# Nanobody mutations against LSm8

Our target is the U6 snRNA-associated Sm-like protein LSm8 from Neocallimastigaceae.

Target sequence: MANLQDYVDQHISVITNDGRVIIGVLKGYDQATNIILEHSVERIFRPTEGVESSELGLHIIRGDNIAIVGQIDVEEDESIDWSLVQANPILPVNYNLK

Starting nanobody, numbered sequentially along the chain: EVQLVESGGGLVQAGGSLRLSCVASGINVEDDGLAWYRQPPGNERDWVATIFDTLPAYADSVKGRFTVSRDNAKNTLYLQMNSLEPEDTATYYCWDHDNKIWGQGTLVTVSS

The predicted pose of the binder on its target:
Amino acid sequence: MANLQDYVDQHISVITNDGRVIIGVLKGYDQATNIILEHSVERIFRPTEGVESSELGLHIIRGDNIAIVGQIDVEEDESIDWSLVQANPILPVNYNLK
Amino acid sequence: EVQLVESGGGLVQAGGSLRLSCVASGINVEDDGLAWYRQPPGNERDWVATIFDTLPAYADSVKGRFTVSRDNAKNTLYLQMNSLEPEDTATYYCWDHDNKIWGQGTLVTVSS
Repeated sequence: MANLQDYVDQHISVITNDGRVIIGVLKGYDQATNIILEHSVERIFRPTEGVESSELGLHIIRGDNIAIVGQIDVEEDESIDWSLVQANPILPVNYNLK
Repeated sequence: EVQLVESGGGLVQAGGSLRLSCVASGINVEDDGLAWYRQPPGNERDWVATIFDTLPAYADSVKGRFTVSRDNAKNTLYLQMNSLEPEDTATYYCWDHDNKIWGQGTLVTVSS
């Protein structure tokens, strides 16, 4: 069972319900699982081009938009040349919005 | 139209305190993620502190010295700055994360 307190000041990866992949340093969270990330980057996966990185800086992710949270192995993550990684983006889960 | 207006900056001696205010219009401060940033002379804007819902968060450089808070009745975000150091000299900006809007800034100068 993941405990967000263990992730404070650690690099984490967040996958949102709309399919975004956001990496950043966890600076805070609350009981609704709203989180604040610093030095955050969105990774945009594309099937025919390398991963595009978009710097977001400080970023707030509302708890109701979080699908997955995981800790990142920074050394391994930095060893990957993301410009060479091609993959399909994650599809959003949106059944009741209109 | 969303607007953020900062005030409370000025000249203060090292070790002193200041409280900055950011008055919002067009939003309710209780609904949005709000942050303080600062831009030291000749440098990029740096994150200082954020408040969303009941959650505050702080940059390591200000943790323990600065406190972010808000007054929902006055629709105002605050930054209480204690134990100020010359390195805290900067223009301080209020930022609304949800609307991507900056205030115009208030200058804080900390003399040694």

Every structure and effect we discuss comes from a computed prediction of the interface, and none has been measured.

## F52L/T54E

We begin with F52L/T54E in CDR2, which is predicted to diminish binding. In the parent, here the starting nanobody, F52 rests against the target's N34, I60 and R62, while T54 grazes its D30. Glutamate might be repelled by D30, but the mutant has no reliable pose, and we cannot separate the two mutations.

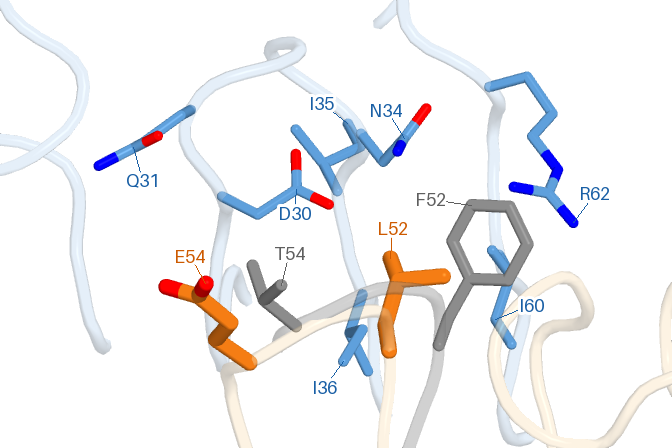
F52L/T54E near target D30, N34, I60 and R62, with old side chains in gray, new ones in orange and target residues in blue. In every panel, a dashed line is a polar contact in that particular model; only those that persist from model to model count as bonds in the text.

## A57P/Y58L

A57P/Y58L brings a large predicted loss. The parent's A57 sits against target K27 and I36, and its Y58 just brushes K27. Proline could distort this end of CDR2, though the mutant's placement is too uncertain to tell.

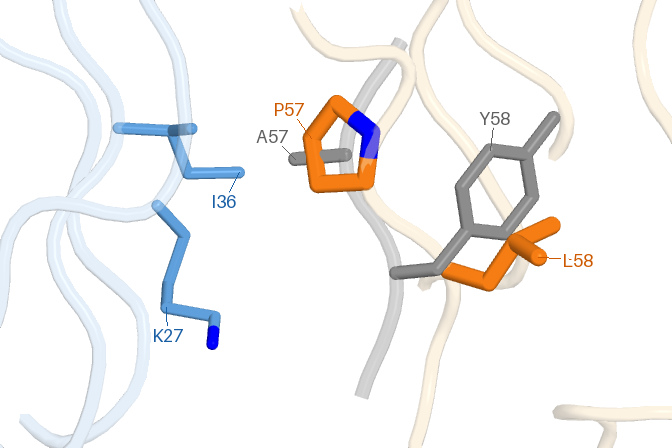
A57P/Y58L beside target K27 and I36.

## D53Y

For D53Y, the prediction is a loss. The parent's D53 lies near the target's D30, so you might expect removing its negative charge to help. Yet the tyrosine mutant finds no convincing pose, and the contacts offer no explanation.

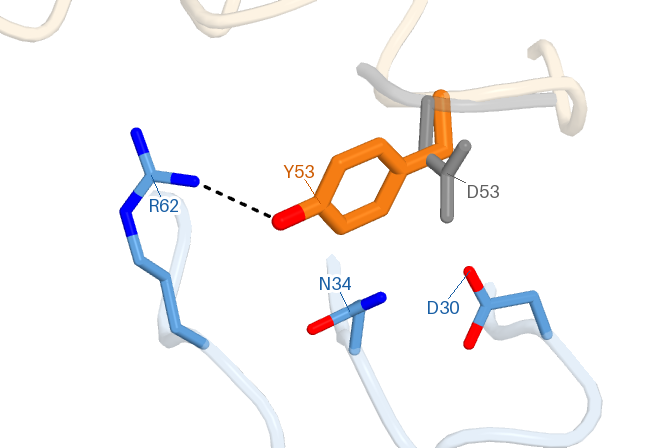
D53Y with target D30, N34 and R62.

## A57S/H97D

Together, A57S and H97D are predicted to diminish binding. Look at the parent's H97, in CDR3: it lies against target H59 and I60, hydrogen bonding to H59 and to the backbone of I60. Aspartate may not reproduce that fit, while serine adds polarity near target I36. Without a dependable pose, either could be responsible.

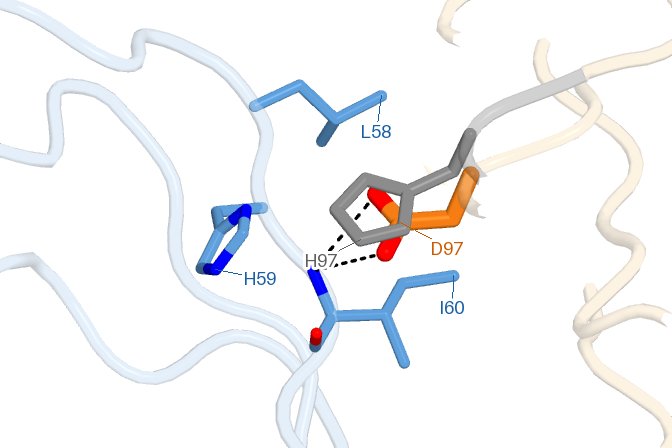
H97D with target L58, H59 and I60.

## D53L/H97R

D53L/H97R also gives a predicted loss. Leucine removes the charge near target D30, and a long, flexible arginine replaces the ring that meets target H59 and I60. That ring's shape may matter, but the new contacts are unresolved.

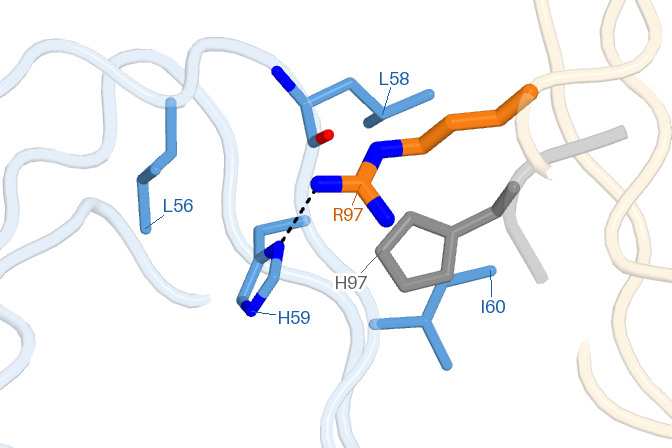
H97R near target L58, H59 and I60.

## T50N/D53G

With T50N/D53G, we see a large predicted loss and no trustworthy pose. The parent's T50, in CDR2, touches a hydrophobic patch formed by target I36, L58 and I60. Asparagine is probably too polar for that patch, and glycine at binder position 53 may loosen the loop.

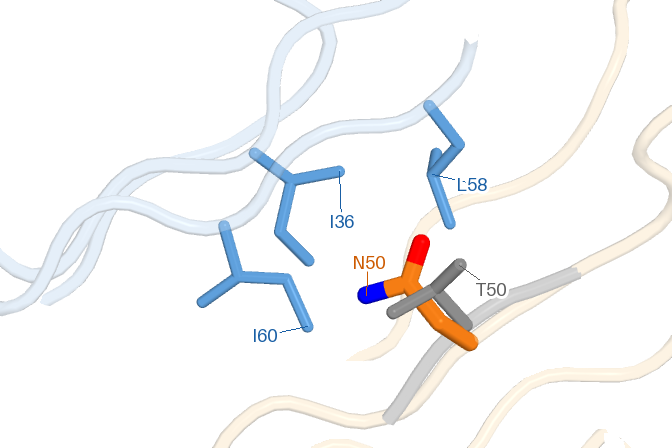
T50N, overlaid on the parent's pose, by target I36, L58 and I60.

## A57L

A57L alone is predicted to diminish binding. The parent's alanine already reaches target K27 and I36, so there may be little room for a leucine, however well its chemistry suits I36. We have no firm pose to confirm that.

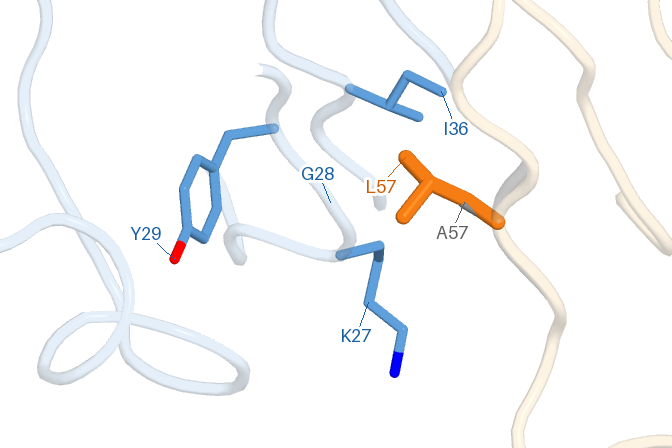
A57L, overlaid on the parent's pose, near target K27 and I36.

## L55Y/H97R

The pair L55Y/H97R is predicted to diminish binding sharply. In the parent, L55 of CDR2 lies across target G28, Y29 and I36. Tyrosine may be too bulky there, but binder H97 is replaced too, and the complex cannot be placed with confidence.

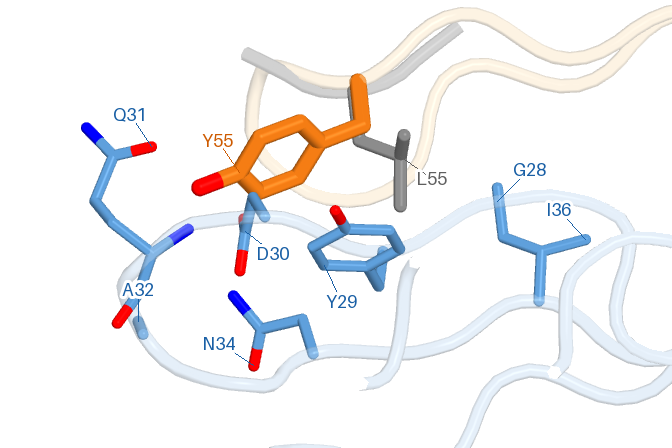
L55Y, overlaid on the parent's pose, near target G28, Y29 and I36.

## F52D

F52D produces a large predicted loss. Aspartate might seem a natural partner for target R62, but the phenylalanine it replaces also covers target N34 and I60. No credible pose emerges, and a likely reason is the cost of burying a charge against I60.

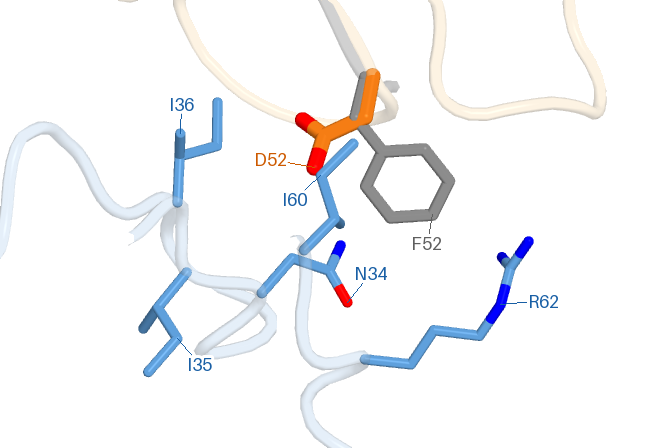
F52D, overlaid on the parent's pose, by target N34, I60 and R62.

## T54A

The small mutation T54A gives a predicted loss. The parent's threonine makes only glancing contact with target D30, and the mutant's pose is uncertain, so the contacts do not account for this result.

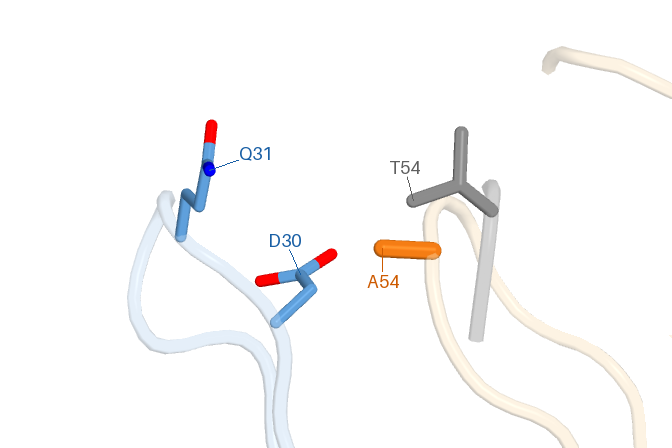
T54A near target D30 and Q31.

## A57Y/D98R

A57Y/D98R is predicted to diminish binding greatly. The parent's D98, in CDR3, forms a salt bridge with target R62, and arginine would turn that attraction into repulsion. Tyrosine could also crowd target K27 and I36. Both are plausible, and there is no reliable pose to help us choose.

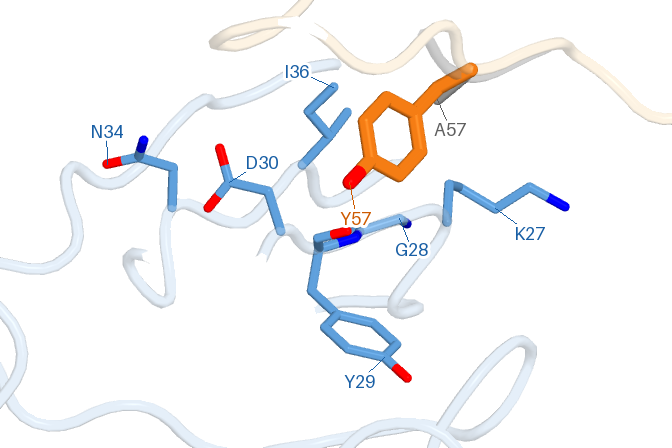
A57Y, overlaid on the parent's pose, near target K27 and I36.

## F52V/P56T

F52V/P56T is predicted to boost binding and becomes the parent. Binder V52 keeps contact with target I60 and R62 and trades N34 for I36, while binder L55 now reaches target N34 and I35. Some contacts go: binder W47 leaves target K27, binder T50 leaves target L58, and binder H97 loses its hydrogen bond to target H59.

A compact valine may let CDR2 settle against the isoleucines. Binder position 56 has no lasting target contact before or after, but replacing proline could reshape the loop, so the credit belongs to the pair.

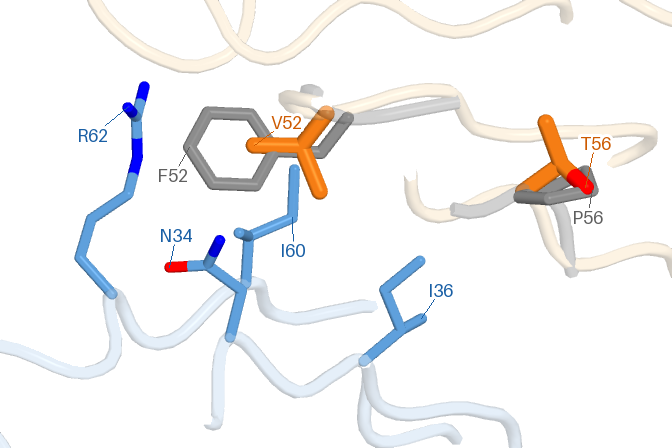
F52V/P56T with target N34, I36, I60 and R62.

## D53Y again

On this parent, D53Y gives a predicted gain, and we carry it forward. Binder D53 hydrogen bonds to target N34 but sits near the like-charged D30. Tyrosine removes that charge, leans on N34 and hydrogen bonds to target R62. Binder V52 lets go of R62, and binder H97 recovers its bond to target H59.

Remember that this same mutation was a predicted loss in the starting nanobody. Perhaps F52V/P56T makes room for the ring.

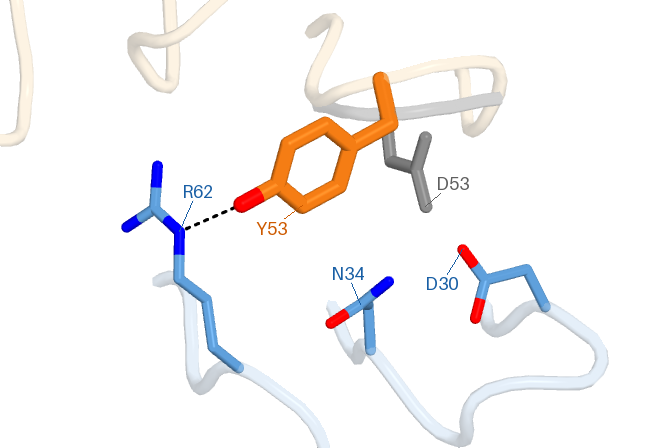
D53Y among target D30, N34 and R62.

## Y53G

Y53G causes a large predicted loss. The tyrosine's contacts with target N34 and R62 vanish, and glycine only skims target D30. Binder L55 also slips off target N34, and binder A57 off target K27. This suggests that having a side chain here helps hold the surrounding loop in place.

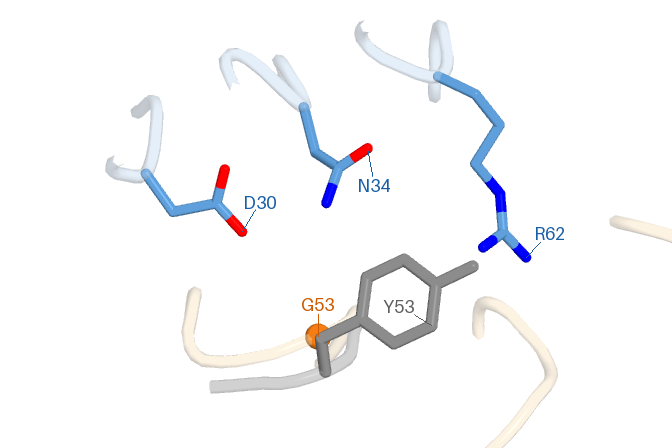
Y53G with target D30, N34 and R62.

## L55K

L55K is predicted to diminish binding steeply. By now the parent's L55 spans target G28 through D30 and N34 through I36. Lysine could in principle pair with D30, but no clear pose appears. Its charge may be poorly tolerated in such a closely packed spot.

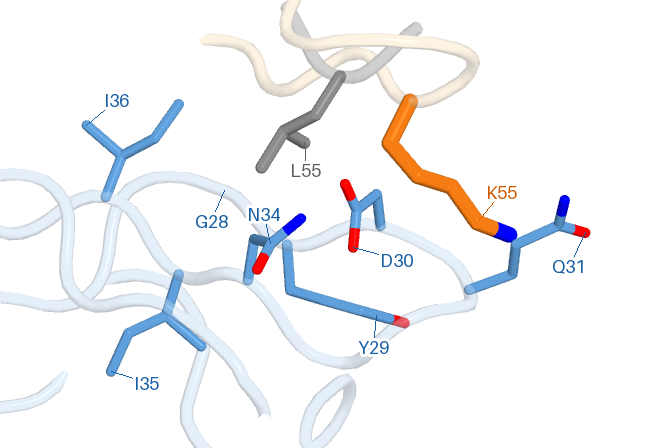
L55K among target G28, Y29, D30, N34, I35 and I36.

## L55V/D98V

For L55V/D98V, the predicted loss is large. Binder V55 keeps the leucine's contacts except for target I35, whereas V98 gives up the salt bridge to target R62 and has no steady partner. Binder D31 also loses its backbone hydrogen bond to R62, binder T50 leaves target I60, and binder H97 loses its bond to target H59.

New contacts, including binder T54 with target D30 and binder K63 with target D9, apparently do not compensate. The salt bridge is a reasonable suspect, though this design does not isolate it.

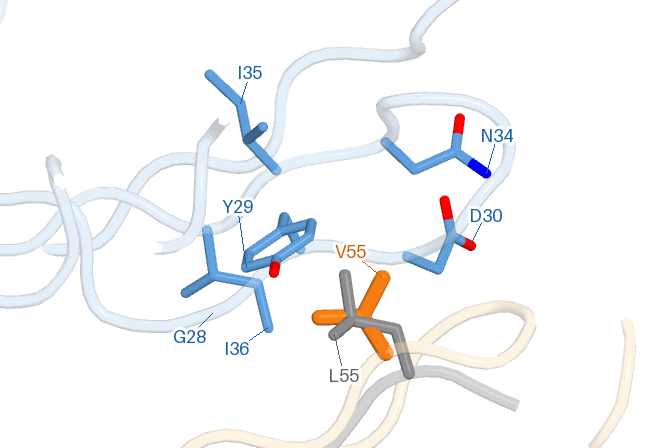
L55V among target G28, Y29, D30, N34, I35 and I36.

## Y58Q/K100D

Y58Q/K100D is predicted to boost binding, so it becomes the parent. Binder position 58 only brushes target K27 with either side chain, and position 100, in CDR3, has no stable contact before or after. Binder T50 does regain target L58. The effect may be indirect, since the mutated residues' own contacts do not explain it.

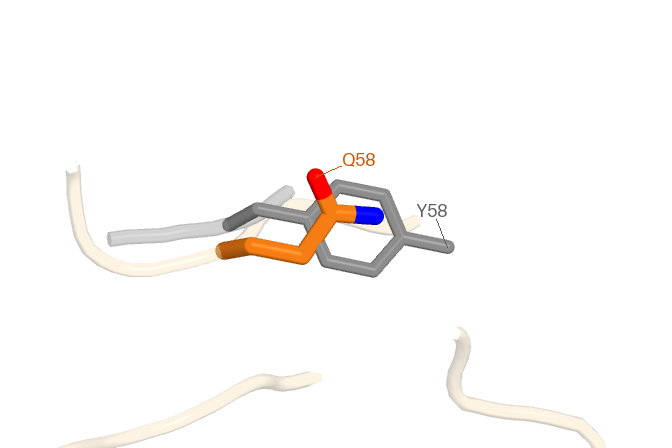
Y58Q, with no target residue close enough to be drawn.

## D31E/L55A

D31E/L55A leaves predicted binding about unchanged, and we keep the parent. In CDR1, E31 preserves the backbone hydrogen bond to target R62. Binder A55 touches only target Y29 and D30, and binder Y53 loses its hold on target N34 and its bond to R62.

However, the backbone of A55 now hydrogen bonds to target D30, as do the backbone and side chain of binder T54. These bonds may offset the lost packing, so leucine does not appear indispensable.

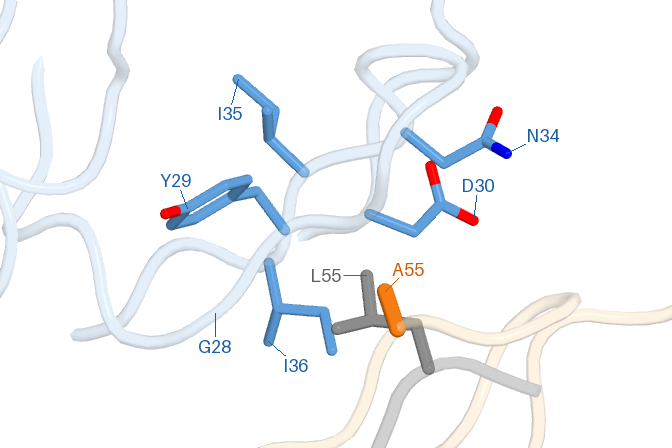
L55A near target Y29, D30, N34 and I36.

## T50V/Y53D

T50V/Y53D is roughly neutral for predicted binding, so the parent stays. Binder V50 meets target I36, L58 and I60 just as threonine does, while D53 gives up the tyrosine's contacts and returns a negative charge near target D30. In the framework, Y37 gains contact with target L58 and W47 hydrogen bonds to target E38, although binder V52 and A57 leave target I36. A better hydrophobic match at position 50 may balance the loss of tyrosine.

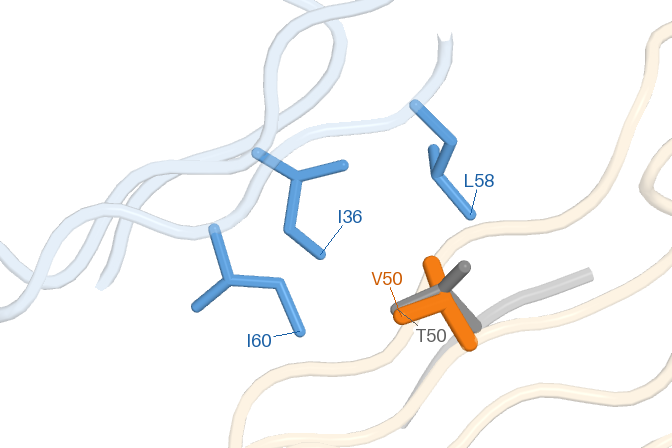
T50V against target I36, L58 and I60.

## What LSm8 wants from a binder

The best design carries F52V/D53Y/P56T/Y58Q/K100D. It shows a large predicted gain over the start, with a confidently modelled interface.

Final sequence: EVQLVESGGGLVQAGGSLRLSCVASGINVEDDGLAWYRQPPGNERDWVATIVYTLTAQADSVKGRFTVSRDNAKNTLYLQMNSLEPEDTATYYCWDHDNDIWGQGTLVTVSS

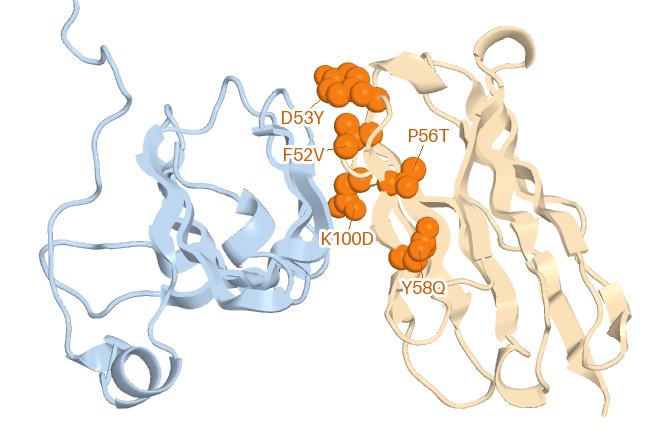
The final complex, with the target in pale blue, the binder in pale orange and side chains that differ from the start as orange spheres.

The predictions favor compact side chains over the target's hydrophobic I36, L58 and I60: threonine or possibly valine at binder position 50, valine at 52 together with threonine at 56, and alanine at 57. Binder L55 extends the packing toward target Y29 and N34, though alanine is tolerated there alongside D31E. In the framework, W47 rests on target K27, E38 and L58, and D60 pairs with K27; neither was mutated.

Around this patch, the predictions favor specific polar partners. Binder H97 fits target H59 and I60, while target R62 is held by binder D98, the backbone of D31, and Y53, whose benefit appears only after F52V/P56T. Binder Q58 and D100 are favored as a pair, for reasons the contacts leave open.

The predictions argue against a negative charge at binder position 52, glycine at 53, lysine at 55 and added bulk at 57. Every design replacing binder T54, H97 or D98 also gives a predicted loss, although H97 and D98 were only changed in combination. And as D53Y shows us, a mutation's predicted value can depend on the loop around it.